User: The target is an HTH gntR-type domain-containing protein.

Target sequence: MNLDFSSEIPIYIQIAQSIEDGILNGILNEDEVIPSTTEISVKFKINPATVAKGFNLLVDEGIIYKRRGVGMFVSSGSKEKLIQKRKDKFYSNYIVSLIEEAKKLNISTADIIEMIRKGE

Starting minibinder sequence: NNFEKLSFSEAFLLTEKLIDELPEDSPEYQEYERIMDYYMGQLDKAKSKEEEDKVEDEMRKEFVKLLKKINQ

A model of the two together, with the target as the first chain:
Amino acid sequence: MNLDFSSEIPIYIQIAQSIEDGILNGILNEDEVIPSTTEISVKFKINPATVAKGFNLLVDEGIIYKRRGVGMFVSSGSKEKLIQKRKDKFYSNYIVSLIEEAKKLNISTADIIEMIRKGE
Amino acid sequence: NNFEKLSFSEAFLLTEKLIDELPEDSPEYQEYERIMDYYMGQLDKAKSKEEEDKVEDEMRKEFVKLLKKINQ
């Protein structure tokens, strides 16, 4: 888990994103336990309310679930949900920024397409 | 059991640990959920460090009260 305290991204979002990345990368598998609020709060010296807020985002989306007395676990189907969520946001997260920068540099749409094809 | 000396973080984490062992229909579990729902909402609305500190201090006091009830 890499947390950037100087980032404009709130820490609770970074916590949620780190768990999501672990699921997408196969580091955290379905029904696998994730670090507890206590473990993250103590290890990274993060306010436990901030950790809980990050976990609540994932619980609300059905990405993780709590098993009382045992811990927090990756929900079934979470990887597929996260892939779809990332696809739905792909345009706003990457393409808009690409187009805006291209306009500043006078890079045409045709040139952008050519650059993409070189990366294939 | 000197819960009054706990910091916000200590009170939060100890309360979470003890609540996890209680039935969901217990009065203490229900009070915990009320505290979390209200004060986490207040922290989301806080616009300054001073406001955050005030909300956290109030939340800490509520956790201390709850810890005393659980420990009876």

Advisor: All structures and changes in binding described here are computed, and none has been measured.

User: What does L22V do to the binder?

Advisor: Predicted affinity increases. This loop residue hydrogen-bonds to the target's Arg68 through its backbone, whether it is leucine or valine. The gains appear elsewhere: binder Asp20 now rests against target Gly69, and binder Met40 against target Ala52. The shorter side chain may let the binder settle more closely onto the target. L22V enters the parent sequence.

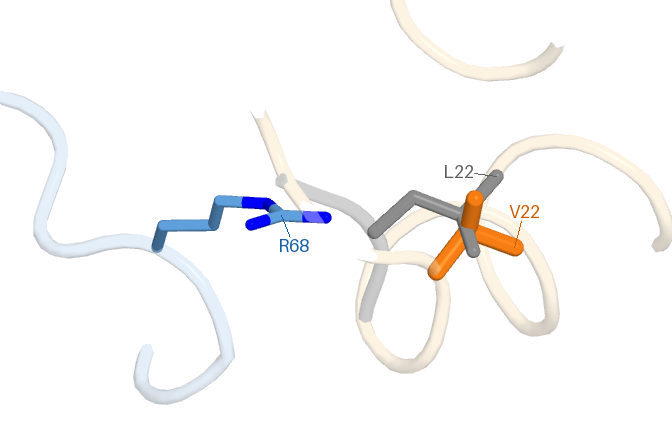
L22V beside target Arg68, with the old side chain in gray, the new one in orange and the target residue in blue. Dashes in these pictures mark polar contacts in a single prediction; a bond that most other predictions lack is treated as absent in the text.

User: What about I19A, in the binder's first helix?

Advisor: It is expected to help. Ile19 makes a backbone hydrogen bond to the target's Arg68, and Ala19 preserves it, so the contacts leave the gain unexplained. One possibility is that alanine suits the helix better than the branched isoleucine does. The parent sequence now carries both L22V and I19A.

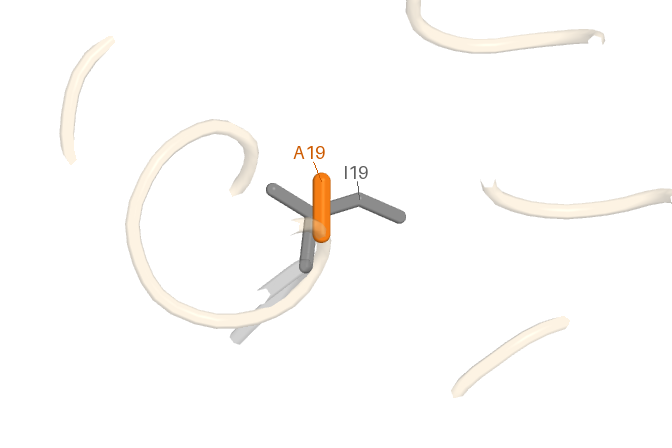
The I19A substitution, with no target residue close enough to be drawn.

User: How does D53E compare with that parent sequence?

Advisor: Computed binding is about the same. Binder position 53 lies in the third helix, and neither aspartate nor glutamate keeps in steady contact with the target. The substitution lengthens the side chain by one carbon and preserves its charge, a difference that seems to matter little here. Asp53 stays.

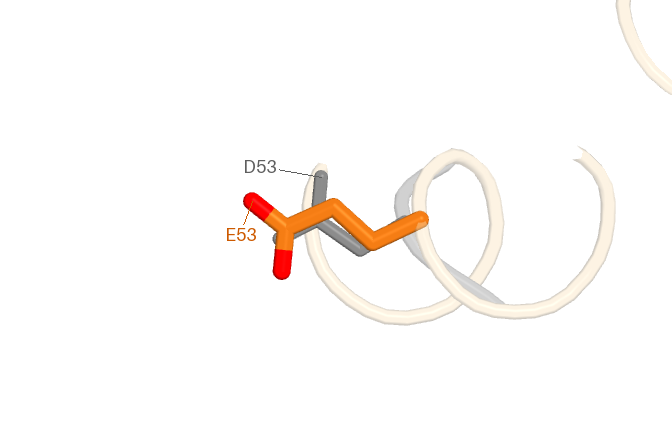
Close-up of D53E, with no target residue near enough to show.

User: What happens with K5E, T15A and L18E together?

Advisor: The predicted effect is positive. Binder position 5 is in the loop before the first helix, and positions 15 and 18 are within that helix. None has a lasting target contact, before or after. The added negative charge might complement a target surface bearing lysines and arginine, and alanine might steady the helix, but no single substitution can be credited. All three join the parent sequence.

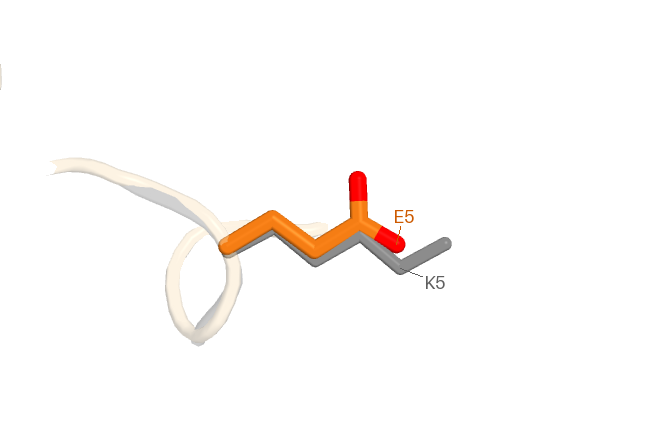
The K5E substitution, with no target residue within drawing range.

User: And a variant combining F12A, E24D and D44M?

Advisor: Computed binding goes down sharply, and the binder can no longer be placed reliably on the target. In the parent sequence, Phe12 lies against the target's Pro48, Ala49 and Ala52, Glu24 touches target Arg68, and Asp44 forms a salt bridge with target Lys53.

Removing an aromatic ring from that nonpolar patch is a plausible cause. However, the variant also shortens one acid and replaces another with a neutral side chain, so the blame cannot be assigned. None of these substitutions is kept.

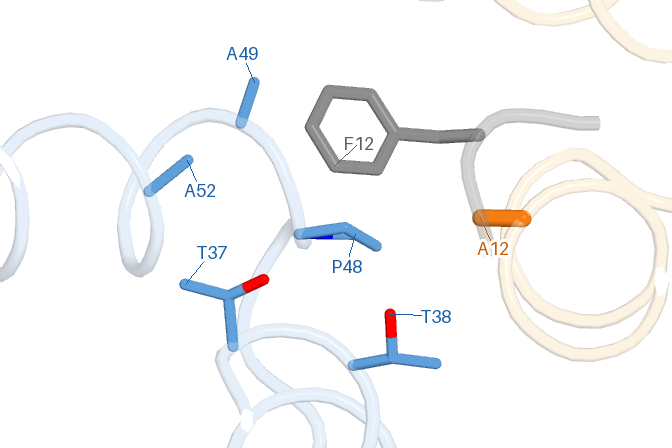
F12A with target Thr37, Thr38, Pro48, Ala49 and Ala52.

User: What does F8M do?

Advisor: Predicted affinity decreases by a large margin. Phe8, in the binder's first helix, sits against the target's Asn47 and Ala49, whereas Met8 finds no stable contact. Methionine is also hydrophobic, so this spot probably calls for the broad, rigid face of a ring, which a flexible chain cannot supply. The parent sequence retains Phe8.

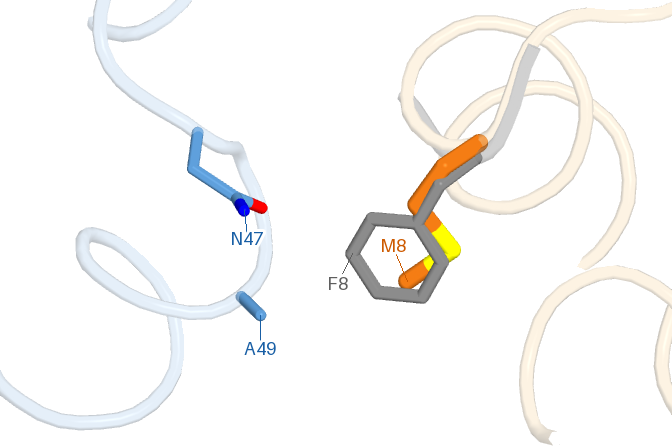
F8M next to target Asn47 and Ala49.

User: What is the result of Y29W, in the second helix?

Advisor: There is little predicted change. Binder Tyr29 lies against the target's Arg68, and tryptophan does likewise. Aromatic rings are good partners for arginine's flat, charged end, and either seems adequate here, with no evident benefit from the larger one. Tyr29 remains.

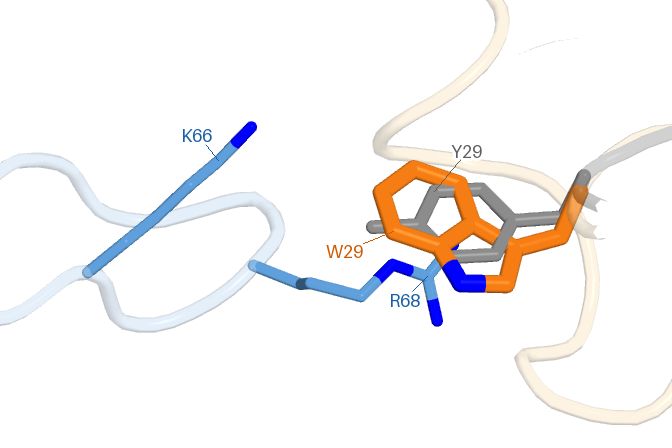
Y29W with target Lys66 and Arg68.

User: How does the charge reversal E50K fare?

Advisor: The predicted effect is essentially neutral. Binder position 50, in the third helix, has no persistent contact with the target as either glutamate or lysine. This suggests that making the binder more positive need not carry a cost, depending on where the charge sits. The parent sequence keeps Glu50.

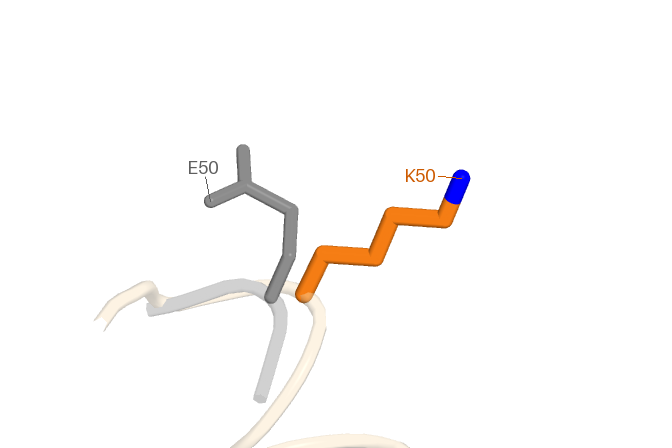
Close-up of E50K, with no target residue close enough to appear.

User: What about L13H, D20S and V22Q in one variant?

Advisor: Together they are expected to hurt badly. Binder Leu13 nestles against the target's Thr37, Thr38 and Pro48. Histidine gives up Thr37, keeps the other two and adds hydrogen bonds to target Thr38 and Ser41.

Further along the binder, Ser20 loses Asp20's salt bridge to target Lys66, its backbone hydrogen bond to Arg68 and its contact with Gly69. Gln22 and the unchanged Ala19 also lose their backbone bonds to Arg68, and binder Phe12 parts from target Ala52. The new hydrogen bonds apparently cannot make up for releasing this target loop, though the individual effects cannot be separated. The variant is set aside.

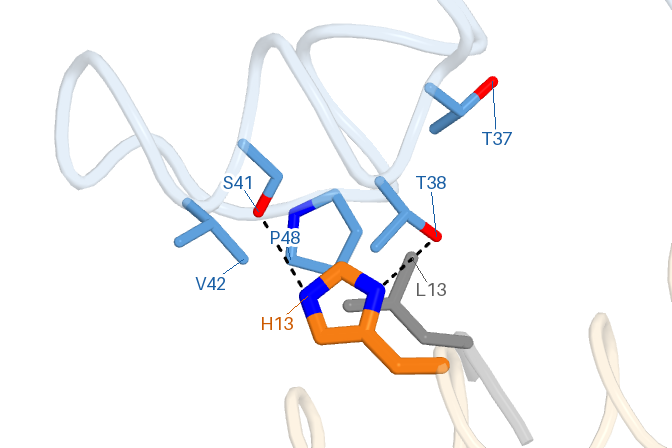
L13H among target Thr37, Thr38, Ser41, Val42 and Pro48.

User: What does E24I do by itself?

Advisor: Computed binding goes down. Both side chains touch the target's Arg68 from the loop after the binder's first helix, so no contact is lost outright. Glutamate may offer a general attraction to the arginine's positive charge, or may simply suit a loop better than isoleucine does. Glu24 is retained.

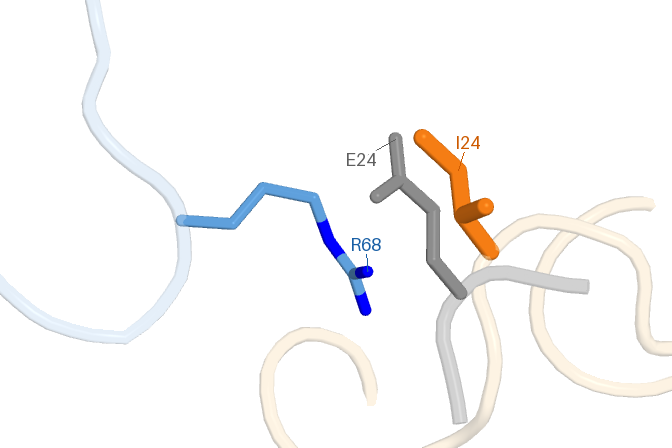
E24I alongside target Arg68.

User: How do E24H, M40E and D44R perform together?

Advisor: The predicted effect is strongly negative, and the modelled complex has no dependable arrangement. In the parent sequence, Glu24 meets target Arg68, Met40 covers target Ala49, Ala52 and Lys53, and Asp44 pairs with that same lysine.

If the binder stayed in place, the variant would remove an acid beside Arg68, put a charge against the alanines and set an arginine opposite Lys53. Any of these could contribute, and none is carried forward.

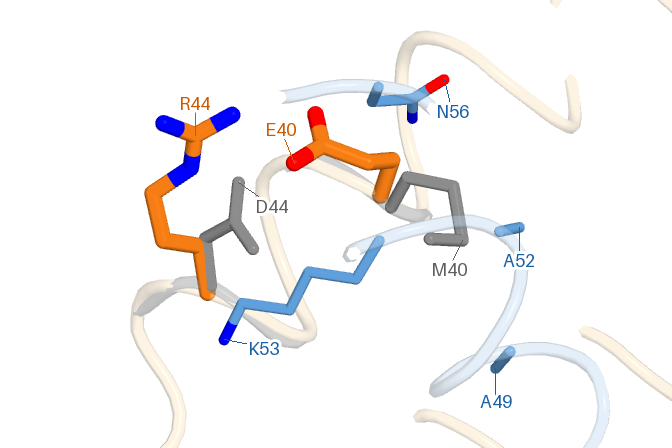
M40E and D44R, laid onto the parent sequence's pose, with target Ala49, Ala52, Lys53 and Asn56.

User: What happens with E56R?

Advisor: Predicted affinity decreases steeply. Glu56 reaches from the binder's third helix to hydrogen-bond with the target's Asn47, while Arg56 only grazes it. Binder Asp20 also loses touch with target Gly69. Glutamate can accept a hydrogen bond from an asparagine amide, whereas arginine's side chain is a donor, which may explain why it is a poor replacement. Glu56 stays.

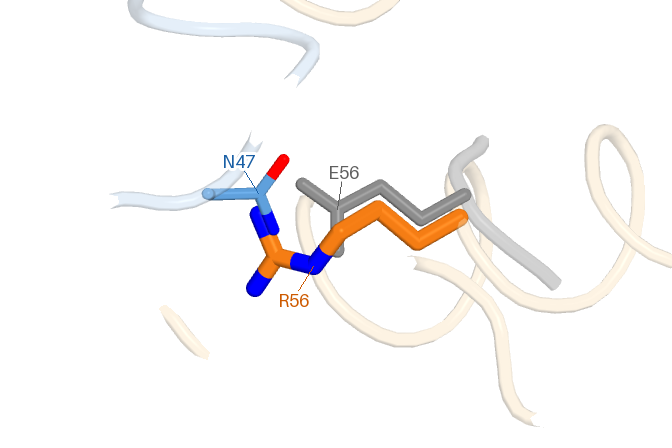
E56R near target Asn47.

User: And D20T, P23E and D44N combined?

Advisor: This variant is expected to hurt. Binder Thr20 still touches the target's Gly69, but lacks Asp20's salt bridge to Lys66 and backbone hydrogen bond to Arg68. Binder position 23, in the loop, only brushes Arg68 as either proline or glutamate. At binder position 44, asparagine turns the salt bridge with target Lys53 into a hydrogen bond.

Weaker charge pairing is a reasonable explanation, although the share of each substitution is unknown. The parent sequence is unchanged.

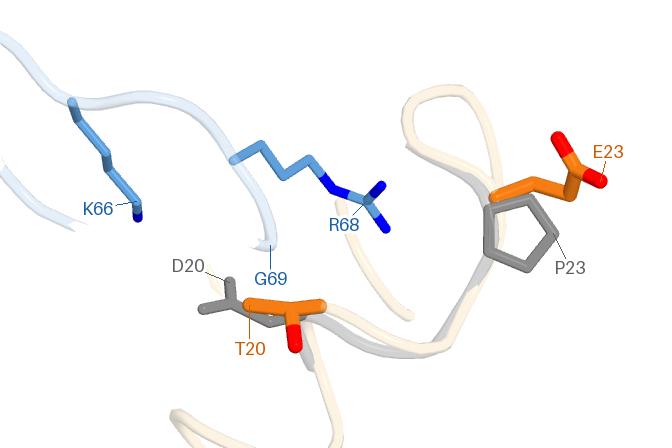
D20T and P23E with target Lys66, Arg68 and Gly69.

User: What is the effect of E16R, in the first helix?

Advisor: Computed binding goes down a long way. Binder Glu16 has only marginal contact with the target's Thr37 and Thr38, and the same is true of arginine. The visible difference is that binder Leu13 no longer rests on Thr37. The reversed charge or extra bulk could disturb the local fit, but so small a change in contacts hardly accounts for the size of the loss. Glu16 is kept.

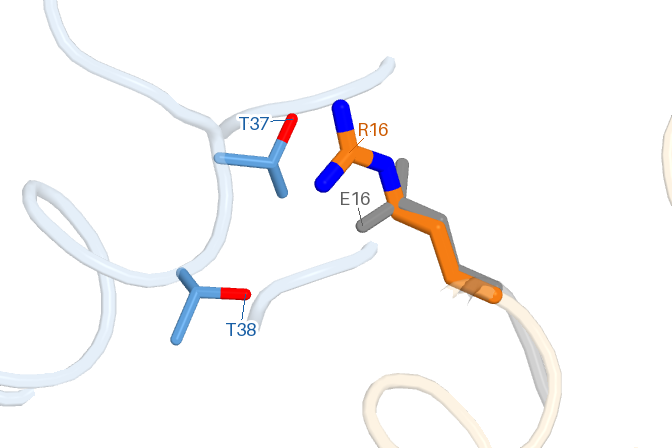
E16R beside target Thr37 and Thr38.

User: What does D44W do?

Advisor: Predicted affinity holds roughly steady. Asp44, in the binder's second helix, forms a salt bridge with the target's Lys53. Tryptophan instead spreads over target Tyr12, Lys53 and Leu57. Meanwhile, binder Phe12 loses target Ala52, and binder Asp20 loses its backbone hydrogen bond to target Arg68.

The new nonpolar contacts may roughly offset those losses, so the Lys53 salt bridge appears replaceable. With no clear gain, Asp44 remains in the parent sequence.

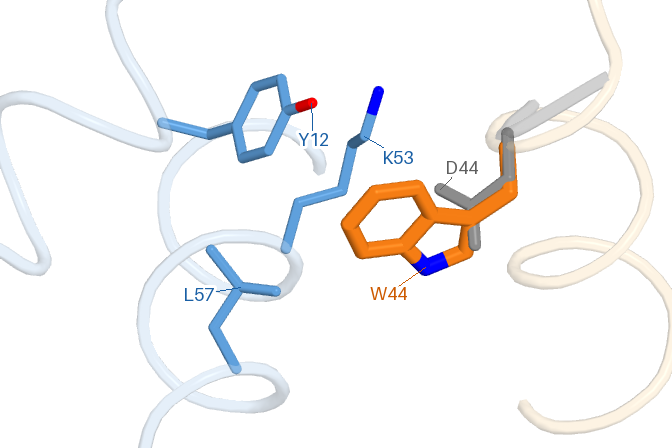
D44W with target Tyr12, Lys53 and Leu57.

User: How does E16A turn out?

Advisor: The predicted effect is large and negative. Alanine gives up even the faint contact that binder Glu16 has with the target's Thr37 and Thr38. Since a small neutral residue and a large positive one both do poorly, arginine's bulk cannot be the whole story at this position. Glutamate's negative charge may be what matters, though the contacts do not show how. Glu16 again stays.

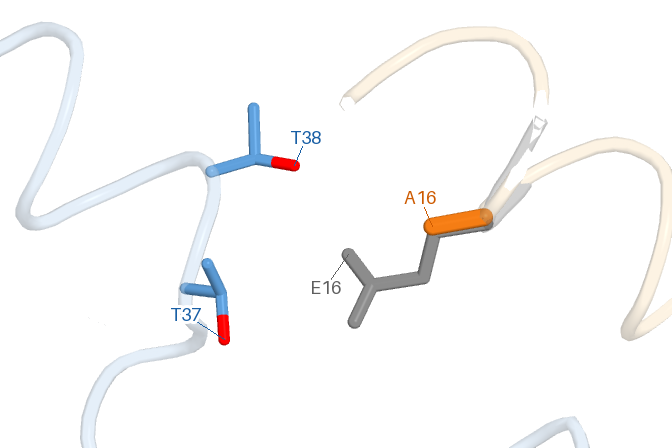
E16A next to target Thr37 and Thr38.

User: What about F8M, S9T and E21D together?

Advisor: They are expected to hurt severely, and the binder's position on the target becomes uncertain. All three lie in its first helix. In the parent sequence, Phe8 contacts target Asn47 and Ala49, Ser9 sits against target Pro48, and Glu21 just skims target Arg68.

F8M alone already causes a large predicted loss, so it probably explains much of this one. Whether the branched threonine or shorter aspartate adds to it is unresolved. The variant is not adopted.

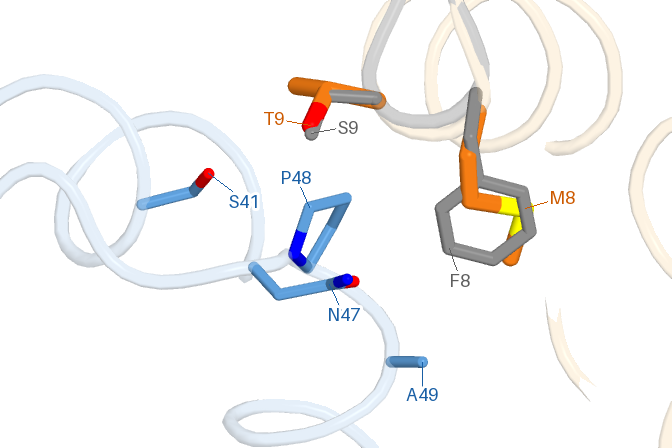
S9T and F8M with target Ser41, Asn47, Pro48 and Ala49.

User: Which design comes out best overall?

Advisor: It is the parent sequence carrying K5E, T15A, L18E, I19A and L22V. Its predicted binding is far better than that of the starting design, and its interface is modelled with confidence.

Final sequence: NNFEELSFSEAFLLAEKEADEVPEDSPEYQEYERIMDYYMGQLDKAKSKEEEDKVEDEMRKEFVKLLKKINQ

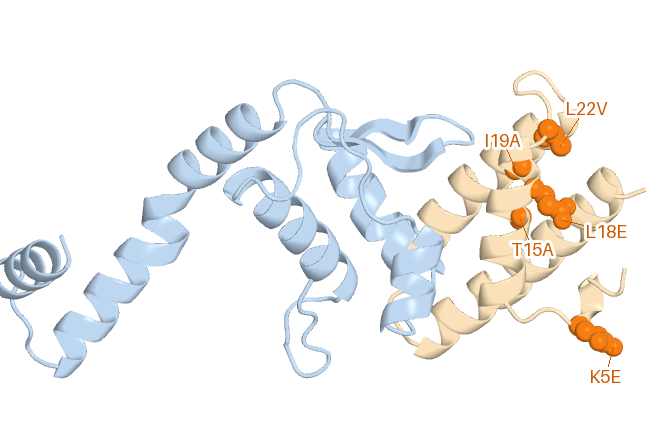
The whole final complex, with the target in pale blue, the binder in pale orange and the side chains that differ from the start as orange spheres.

User: What does this target want from a binder?

Advisor: The predictions favor close, mostly nonpolar cover for the target surface around Pro48, Ala49 and Ala52, supplied by binder Phe8, Ser9, Phe12, Leu13 and Met40. The case for an aromatic ring at position 8 is the clearest, since the others change only in combinations. They also favor glutamate at binder position 56, bonded to target Asn47, and at position 16, near target Thr37 and Thr38.

At the target's Lys66 to Gly69 stretch, the preferred design pairs Asp20 with Lys66 and holds Arg68 through the backbone of binder residues 19, 20 and 22. Alanine beats isoleucine at 19, and valine beats leucine at 22. Glutamate at 24 and either tyrosine or tryptophan at 29 also suit Arg68. Binder position 44 accepts aspartate or tryptophan opposite target Lys53, while positions 50 and 53 tolerate the substitutions tried.

The predictions argue against methionine at binder position 8, arginine at 16 or 56, alanine at 16, isoleucine at 24, and combinations that strip away Phe12, Asp20 or Met40.